# Reading a minibinder's interface with the Mini-circle protein

A tryptophan sits in a loop of the Mini-circle protein from Actinomycetes, offering a broad aromatic face and a ring NH that can donate a hydrogen bond. Around it lie helices and charged loops. What should a three-helix, 63-residue minibinder bring to such a site?

Target sequence: MSESTPPWEPPKHGTDTEQVLASIERMRATFRWKADGLDAPALAHRVGASALTLGGLLKHLAIVEDHYFTNLFAGEGYPAVWGELGHDESEDWEFRTAATDSPEVLYDLYDEAVERSRSAIAKVLVAGDLDQRVDMGRPEWQPSLRAVLCGLIEEYGRHTGHADLIREDIDGRVGEDPPSHWRTRIFPAA

Starting binder: MPKEIDYEGMTLEEARRAFMMYLANQPRDDPREILDRNLSEFARRFGVDEDDLMDDYIRRPFR

Backbone model:
């Protein structure tokens, strides 16, 4: 039996929507693998002068996911967990506070944000296509789903590159692809 | 909770946080007039471009 295709491998061809969403799923998987399986000291590990940590990146990408999809596109506001954690819109809040969050909290924040994002995106795409816009008023305040997804690919590329270097410094993990049998909450066994 | 923000006595940073928190906590069905007033009063008081402020909220740039 072939076990050849991990759930994060994009198809070789497809529609714009299929390809863009598969790219996002791959980015989620490769980032999550670099942050996966760490204790609190490792999640707080810093390299050189940077304040970036894998725990901070988990928290940052979780709030970015919720901001774009649950808040903007679903129109539901920020999930209550952010207020419960004291999110105050101050600069660097998620990186400053991640060092005191447990690994369970950090992984749950990220994994649950991705699950919410998948649901929000699926709902939006039942009603229309990637050109649907959030209406915050003026045209320049009306990002399309396409623009947000393309921007998120860039965001994940940047931060997964950060995660690569941080993870390598922690325990030597390198390479861009999770092992083919790697599974986690948001990429479960079939 | 109050929908209109009183910026009196706030620093730029405090006012920006108050405005961003207002946007993050408002249902999308609120009257647009309240958003417009909160935005225009911020821009007027602190000399900030309205489009730049909204772009900061929408894009949420990494700083």
């Amino acid at each position: 039996m072939s076990e050849s295709t991990p759930p994060w491998e994009p198809p070789k061809h497809g529609t714009d929507t299929e390809q863009v969403l598969a790219s996002i799923e791959r980015m989620r998987a490769t980032f999550r693998w670099k942050a996966d399986g760490l204790d609190a000291p490792a999640l707080a590990h810093r390299v050189g002068a940077s304040a970036l940590t894998l725990g901070g990146l988990l928290k940052h990408l979780a709030i970015v996911e919720d901001h774009y999809f649950t808040n903007l596109f679903a129109g539901e506001g920020y999930p209550a967990v952010w207020g419960e954690l004291g999110h105050d819109e101050s600069e660097d809040w998620e990186f400053r506070t991640a060092a005191t969050d447990s690994p369970e909290v950090l992984y749950d924040l990220y994994d649950e944000a991705v699950e919410r994002s998948r649901s929000a995106i699926a709902k939006v795409l039942v009603a229309g296509d990637l050109d649907q816009r959030v209406d915050m008023g003026r045209p320049e305040w009306q990002p399309s789903l396409r623009a947000v997804l393309c921007g998120l690919i860039e965001e994940y590329g940047r931060h997964t590159g950060h995660a690569d270097l941080i993870r390598e410094d922690i325990d030597g993990r390198v390479g861009e692809d999770p092992p083919s049998h790697w599974r986690t909450r948001i990429f479960p066994a079939a | 909770m109050p929908k209109e923000i009183d910026y009196e006595g706030m620093t730029l940073e405090e006012a920006r946080r108050a405005f961003m928190m207002y946007l993050a906590n408002q249902p999308r069905d609120d009257p647009r007039e309240i958003l417009d007033r909160n935005l225009s009063e911020f821009a007027r008081r602190f000399g900030v471009d309205e489009d730049d402020l909204m772009d900061d909220y929408i894009r949420r740039p990494f700083r």

Every structure and binding change here comes from a computer model assessing predicted interfaces, and none is measured. Each step mutates the binder and is compared with the running best, initially the starting design.

## Step 1: M20F

M20, in the binder's first helix, packs against target E89. What happens when its flexible chain becomes a ring?

Prediction: Affinity is expected to increase, and M20F joins the running best. F20 still rests on E89, perhaps giving the glutamate's carbon chain a broader surface. Elsewhere, binder R28 gains a backbone hydrogen bond with target G75 and binder R63 a salt bridge with target E91, while binder R60 loses its bridge to target E94.

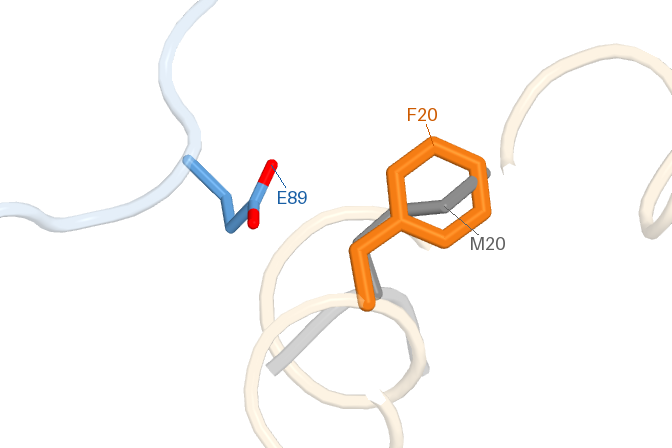
M20F beside target E89, with the old side chain gray, the new one orange and target residues blue. Here and below, any dashes link polar atoms that lie close in one sampled model; the description keeps to bonds found in a majority of the models.

## Step 2: D51E+Y57L

In the third helix, D51 forms a salt bridge with target R138 and a hydrogen bond with W141, the loop tryptophan, close to the like-charged E140. Binder Y57 packs on target H67 and hydrogen-bonds to N71. How do a longer acid and a leucine fare?

Prediction: Computed affinity decreases sharply, and the model cannot place the binder reliably. Glutamate may overshoot its partners, and leucine lacks the ring and hydroxyl, but the effects cannot be separated.

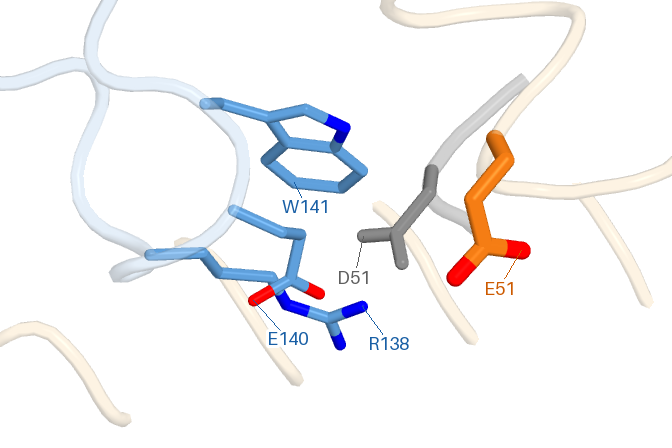
D51E with target R138, E140 and W141.

## Step 3: M21F+R28I

First-helix M21 lies against target H87, D88 and E89, while R28, in a binder loop, packs and hydrogen-bonds at target G75. What do phenylalanine and isoleucine make of these spots?

Prediction: The pair is predicted to impair binding and is dropped. F21 only grazes E89, and I28 stays against G75 without the backbone bond. Binder R17 and R63 also lose salt bridges. A rigid ring may follow this target loop less closely than methionine, though either mutation could be responsible.

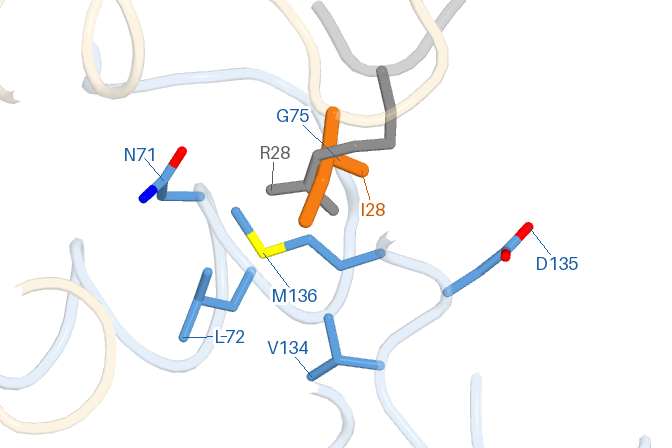
R28I with target N71, L72, G75, V134, D135 and M136.

## Step 4: F20I+R63N

Binder F20 rests on target E89, and the binder's terminal R63 pairs with target E91. What follows from a branched chain and a neutral amide?

Prediction: Modelled affinity falls steeply. I20 keeps the E89 contact, but N63 hardly reaches E91, and the bond between binder R28 and target G75 disappears. Lost charge and reach may contribute, as may isoleucine's poorer fit in a helix.

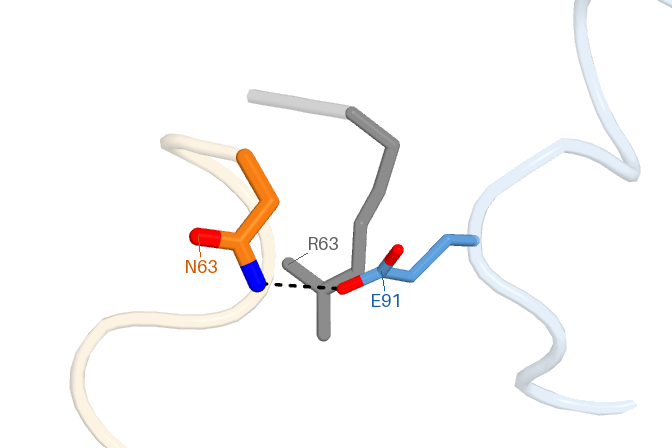
R63N beside target E91.

## Step 5: E50W+F62Q

Third-helix E50 forms a salt bridge with target R138, and binder F62 packs on target H159. What if the first becomes aromatic and the second polar?

Prediction: This is predicted to impair binding severely, leaving no dependable binding arrangement. Removing a charge partner and a hydrophobic contact together plausibly costs too much, but their shares are unknown.

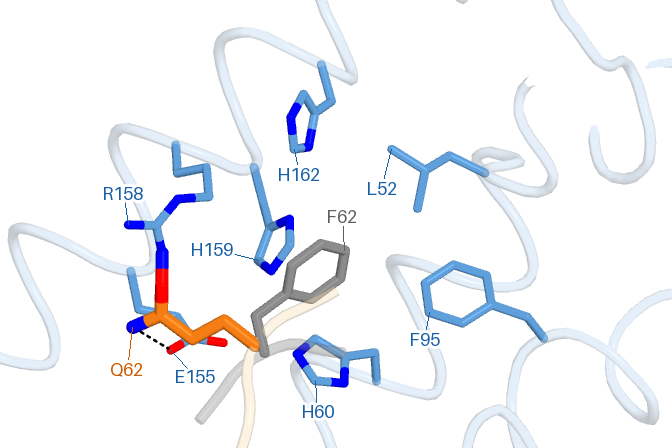
F62Q with target L52, H60, F95, E155, R158, H159 and H162.

## Step 6: L35F

L35, in the binder's second helix, packs against target W141. How does a ring compare?

Prediction: Predicted affinity is essentially unchanged, so the running best keeps leucine. F35 also packs on W141, while binder R63 loses its salt bridge. The tryptophan seems to accept either hydrophobic partner.

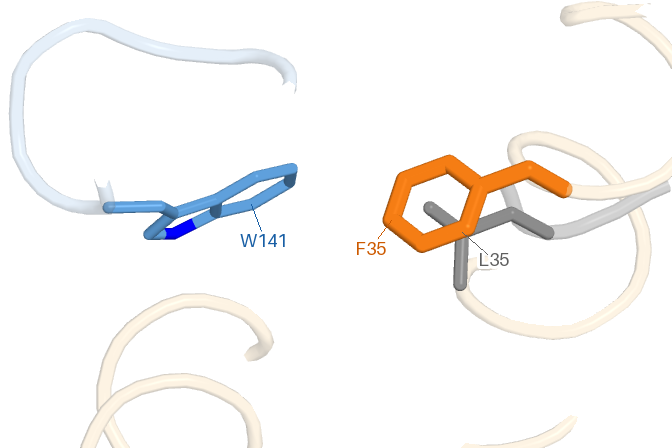
L35F beside target W141.

## Step 7: F20R

Binder F20 lies against the negatively charged target E89. What does a positive charge do here?

Prediction: Affinity decreases in the model, and F20 stays. R20 does form a salt bridge with E89, and binder R60 regains its own with target E94, although R63 loses one. An exposed ion pair may not repay the cost of displacing water and immobilizing a long side chain.

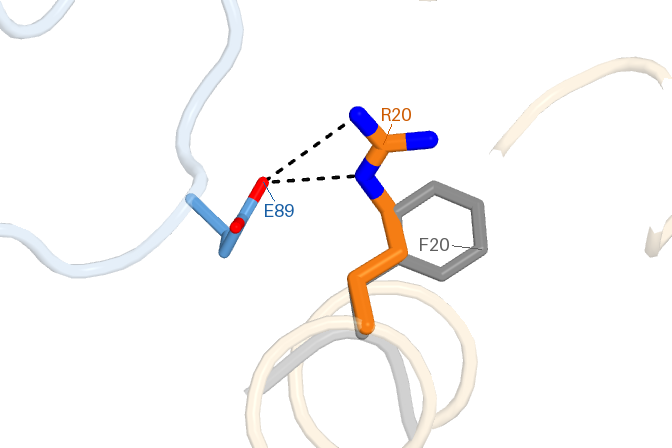
F20R beside target E89.

## Step 8: L23T+Y57K

First-helix L23 just brushes target N71, which binder Y57 hydrogen-bonds while leaning on target H67. How do threonine and lysine serve?

Prediction: A large decrease in affinity is predicted, with no trustworthy placement of the binder. Lysine offers H67 no flat face, and threonine may unsettle the first helix. Either could matter.

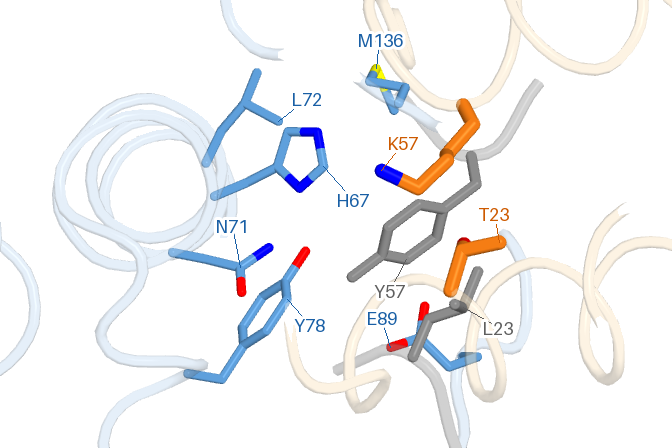
Y57K and L23T with target H67, N71, L72, Y78, E89 and M136.

## Step 9: P27T+L35F

Binder loop residue P27 scarcely meets target G75, and binder L35 packs on target W141. What comes of pairing threonine with the phenylalanine from step 6?

Prediction: The combination is predicted to improve binding, and both mutations enter the running best. T27 packs on target E76, and F35 keeps the W141 contact. Since L35F alone makes little difference, P27T is the likely contributor, perhaps by freeing the loop, though it may need F35 alongside.

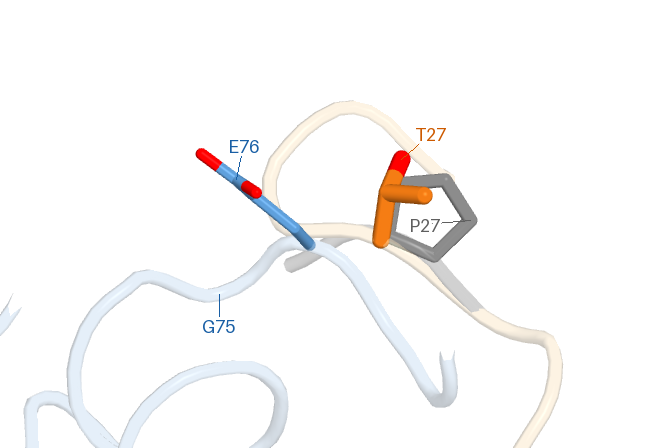
P27T with target G75 and E76.

## Step 10: R32N+Y57T

Second-helix R32 has no lasting target contact in the running best, while binder Y57 still engages target H67 and N71. What happens when both become small and polar?

Prediction: Computed affinity drops heavily, and the binder's position becomes uncertain. Threonine has a hydroxyl but lacks tyrosine's reach and ring. That makes position 57 a suspect, without clearing R32N.

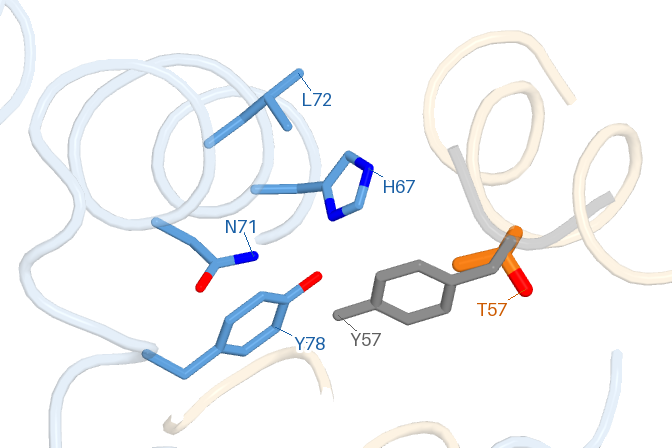
Y57T with target H67, N71, L72 and Y78.

## Step 11: F20L+A24T

Binder F20 packs on target E89. A helical turn away, A24 nestles against target Y78, backbone bonded to backbone. How do leucine and threonine compare?

Prediction: Together they are predicted to impair binding greatly. Yet those contacts survive, and T24 adds a hydrogen bond to E89, although binder R28 loses one to target A74. The contacts do not explain so large a decrease.

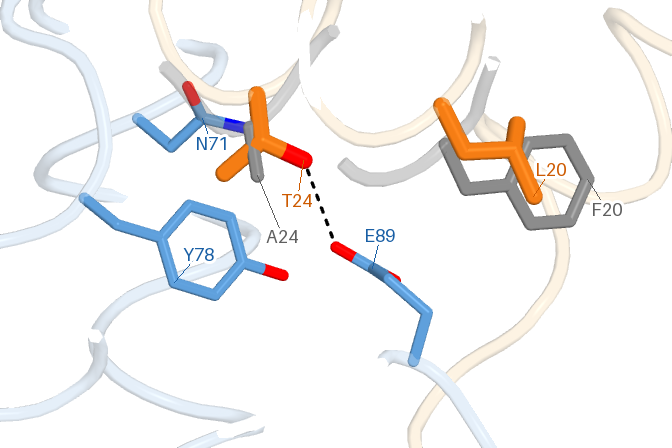
A24T and F20L with target N71, Y78 and E89.

## Step 12: F35I+Y57W

Binder F35 packs on target W141, and binder Y57 meets target H67 and N71. What results from trading one ring for isoleucine and enlarging the other?

Prediction: Modelled affinity decreases substantially, and no convincing complex emerges. Isoleucine's branching might disturb the second helix, or tryptophan might crowd its neighbors. This step alone cannot say which.

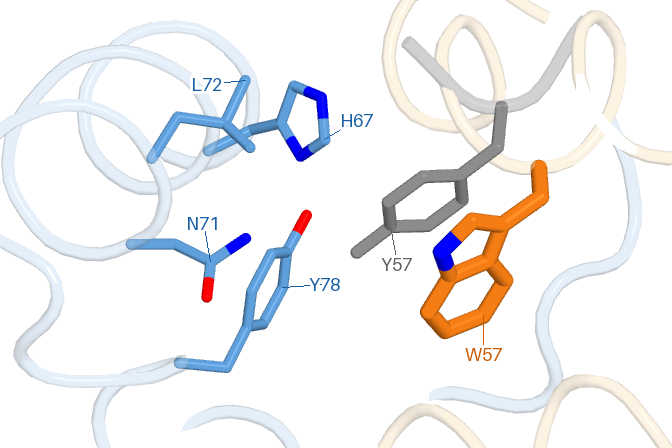
Y57W with target H67, N71, L72 and Y78.

## Step 13: L12E+Y57W

First-helix L12 makes no regular target contact, and binder Y57 retains its contacts with target H67 and N71. How does tryptophan fare with a glutamate at 12?

Prediction: Predicted affinity increases, and the running best takes both mutations. W57 gives up the N71 hydrogen bond but packs on both H67 and target Y78, while E12 stays off the interface. The wider ring plausibly helps, though an indirect effect of E12 remains possible. Tryptophan evidently can fit, which shifts suspicion in step 12 toward F35I.

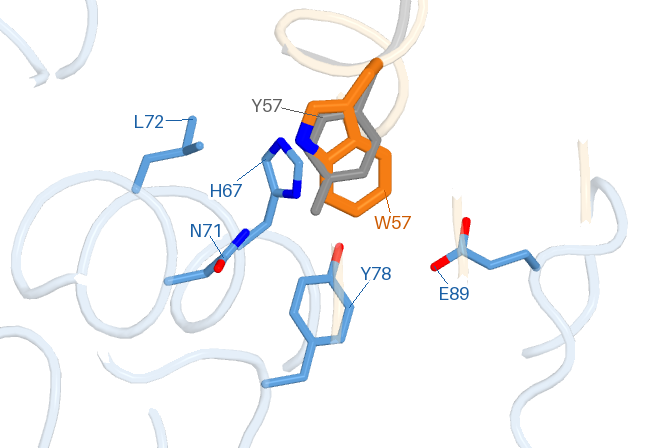
Y57W with target H67, N71, L72, Y78 and E89.

## Step 14: R28P+P61R

Binder R28 hydrogen-bonds to the target backbone at F73, A74 and G75. Third-helix P61 packs on target V64, H67 and Y68. What if arginine and proline swap places?

Prediction: The swap is predicted to impair binding markedly. P28 only skims G75, R61 finds no stable partner, and binder T27 leaves target E76. Proline has no backbone NH to donate, and arginine probably suits the largely nonpolar patch poorly.

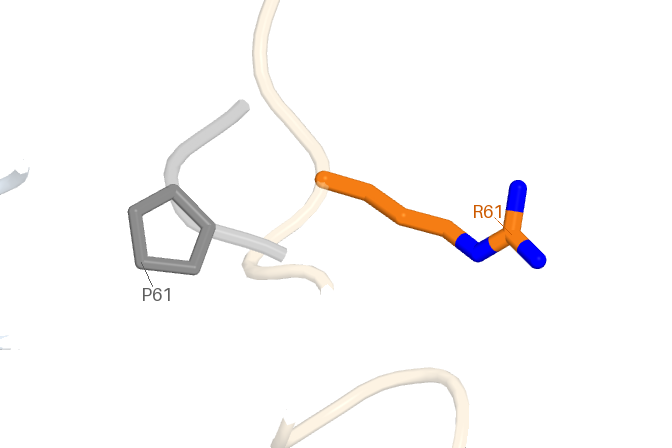
P61R, with the old binder laid onto the new pose and no target residue near enough to draw.

## Step 15: R28S+I58M

Binder R28 holds the same stretch of target backbone, while third-helix I58 packs on target W141 and P143 and hydrogen-bonds through its backbone to H67 and Y68. What do serine and methionine offer?

Prediction: Computed affinity decreases, so the running best stands. S28 keeps only the G75 backbone bond. M58 adds packing on L72 and M136 but loses the H67 bond. The extra packing may not compensate for the lost hydrogen bonds.

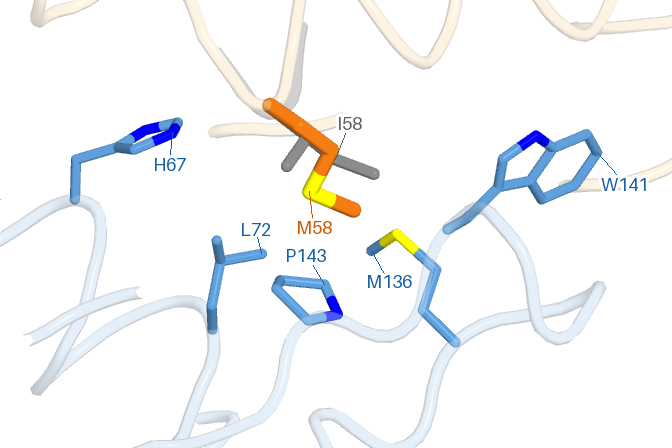
I58M with target H67, L72, M136, W141 and P143.

## What does this target want?

The overall best comes from step 13 and carries L12E+M20F+P27T+L35F+Y57W. Its modelled interface is confident, and its predicted affinity is far above the starting design's.

Final binder: MPKEIDYEGMTEEEARRAFFMYLANQTRDDPREIFDRNLSEFARRFGVDEDDLMDDWIRRPFR

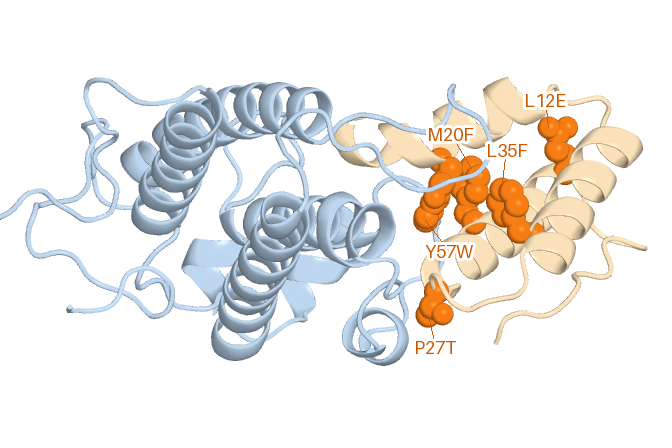
The whole final complex, with the target pale blue, the binder pale orange and side chains that differ from the start as orange spheres.

The predictions favor hydrophobic cover for target W141, supplied by binder F35, L39, M54 and I58, with acidic binder E50 and D51 facing target R138. Around target H67 and Y68, they favor a large aromatic at binder position 57, with P61 and F62 packing nearby.

Along the target's acidic loop, they favor binder F20 and flexible M21 against E89, with binder R17 pairing with D88. Small binder A24 fits against target Y78, binder T27 meets target E76, and binder R28 reaches the target backbone from F73 to G75.

Designs that lose the ring at 57, replace R28 or exchange F20 all fare worse in the model, although only F20R is tested alone. The predictions caution against those changes, and against assuming that an added salt bridge or hydrogen bond means tighter binding.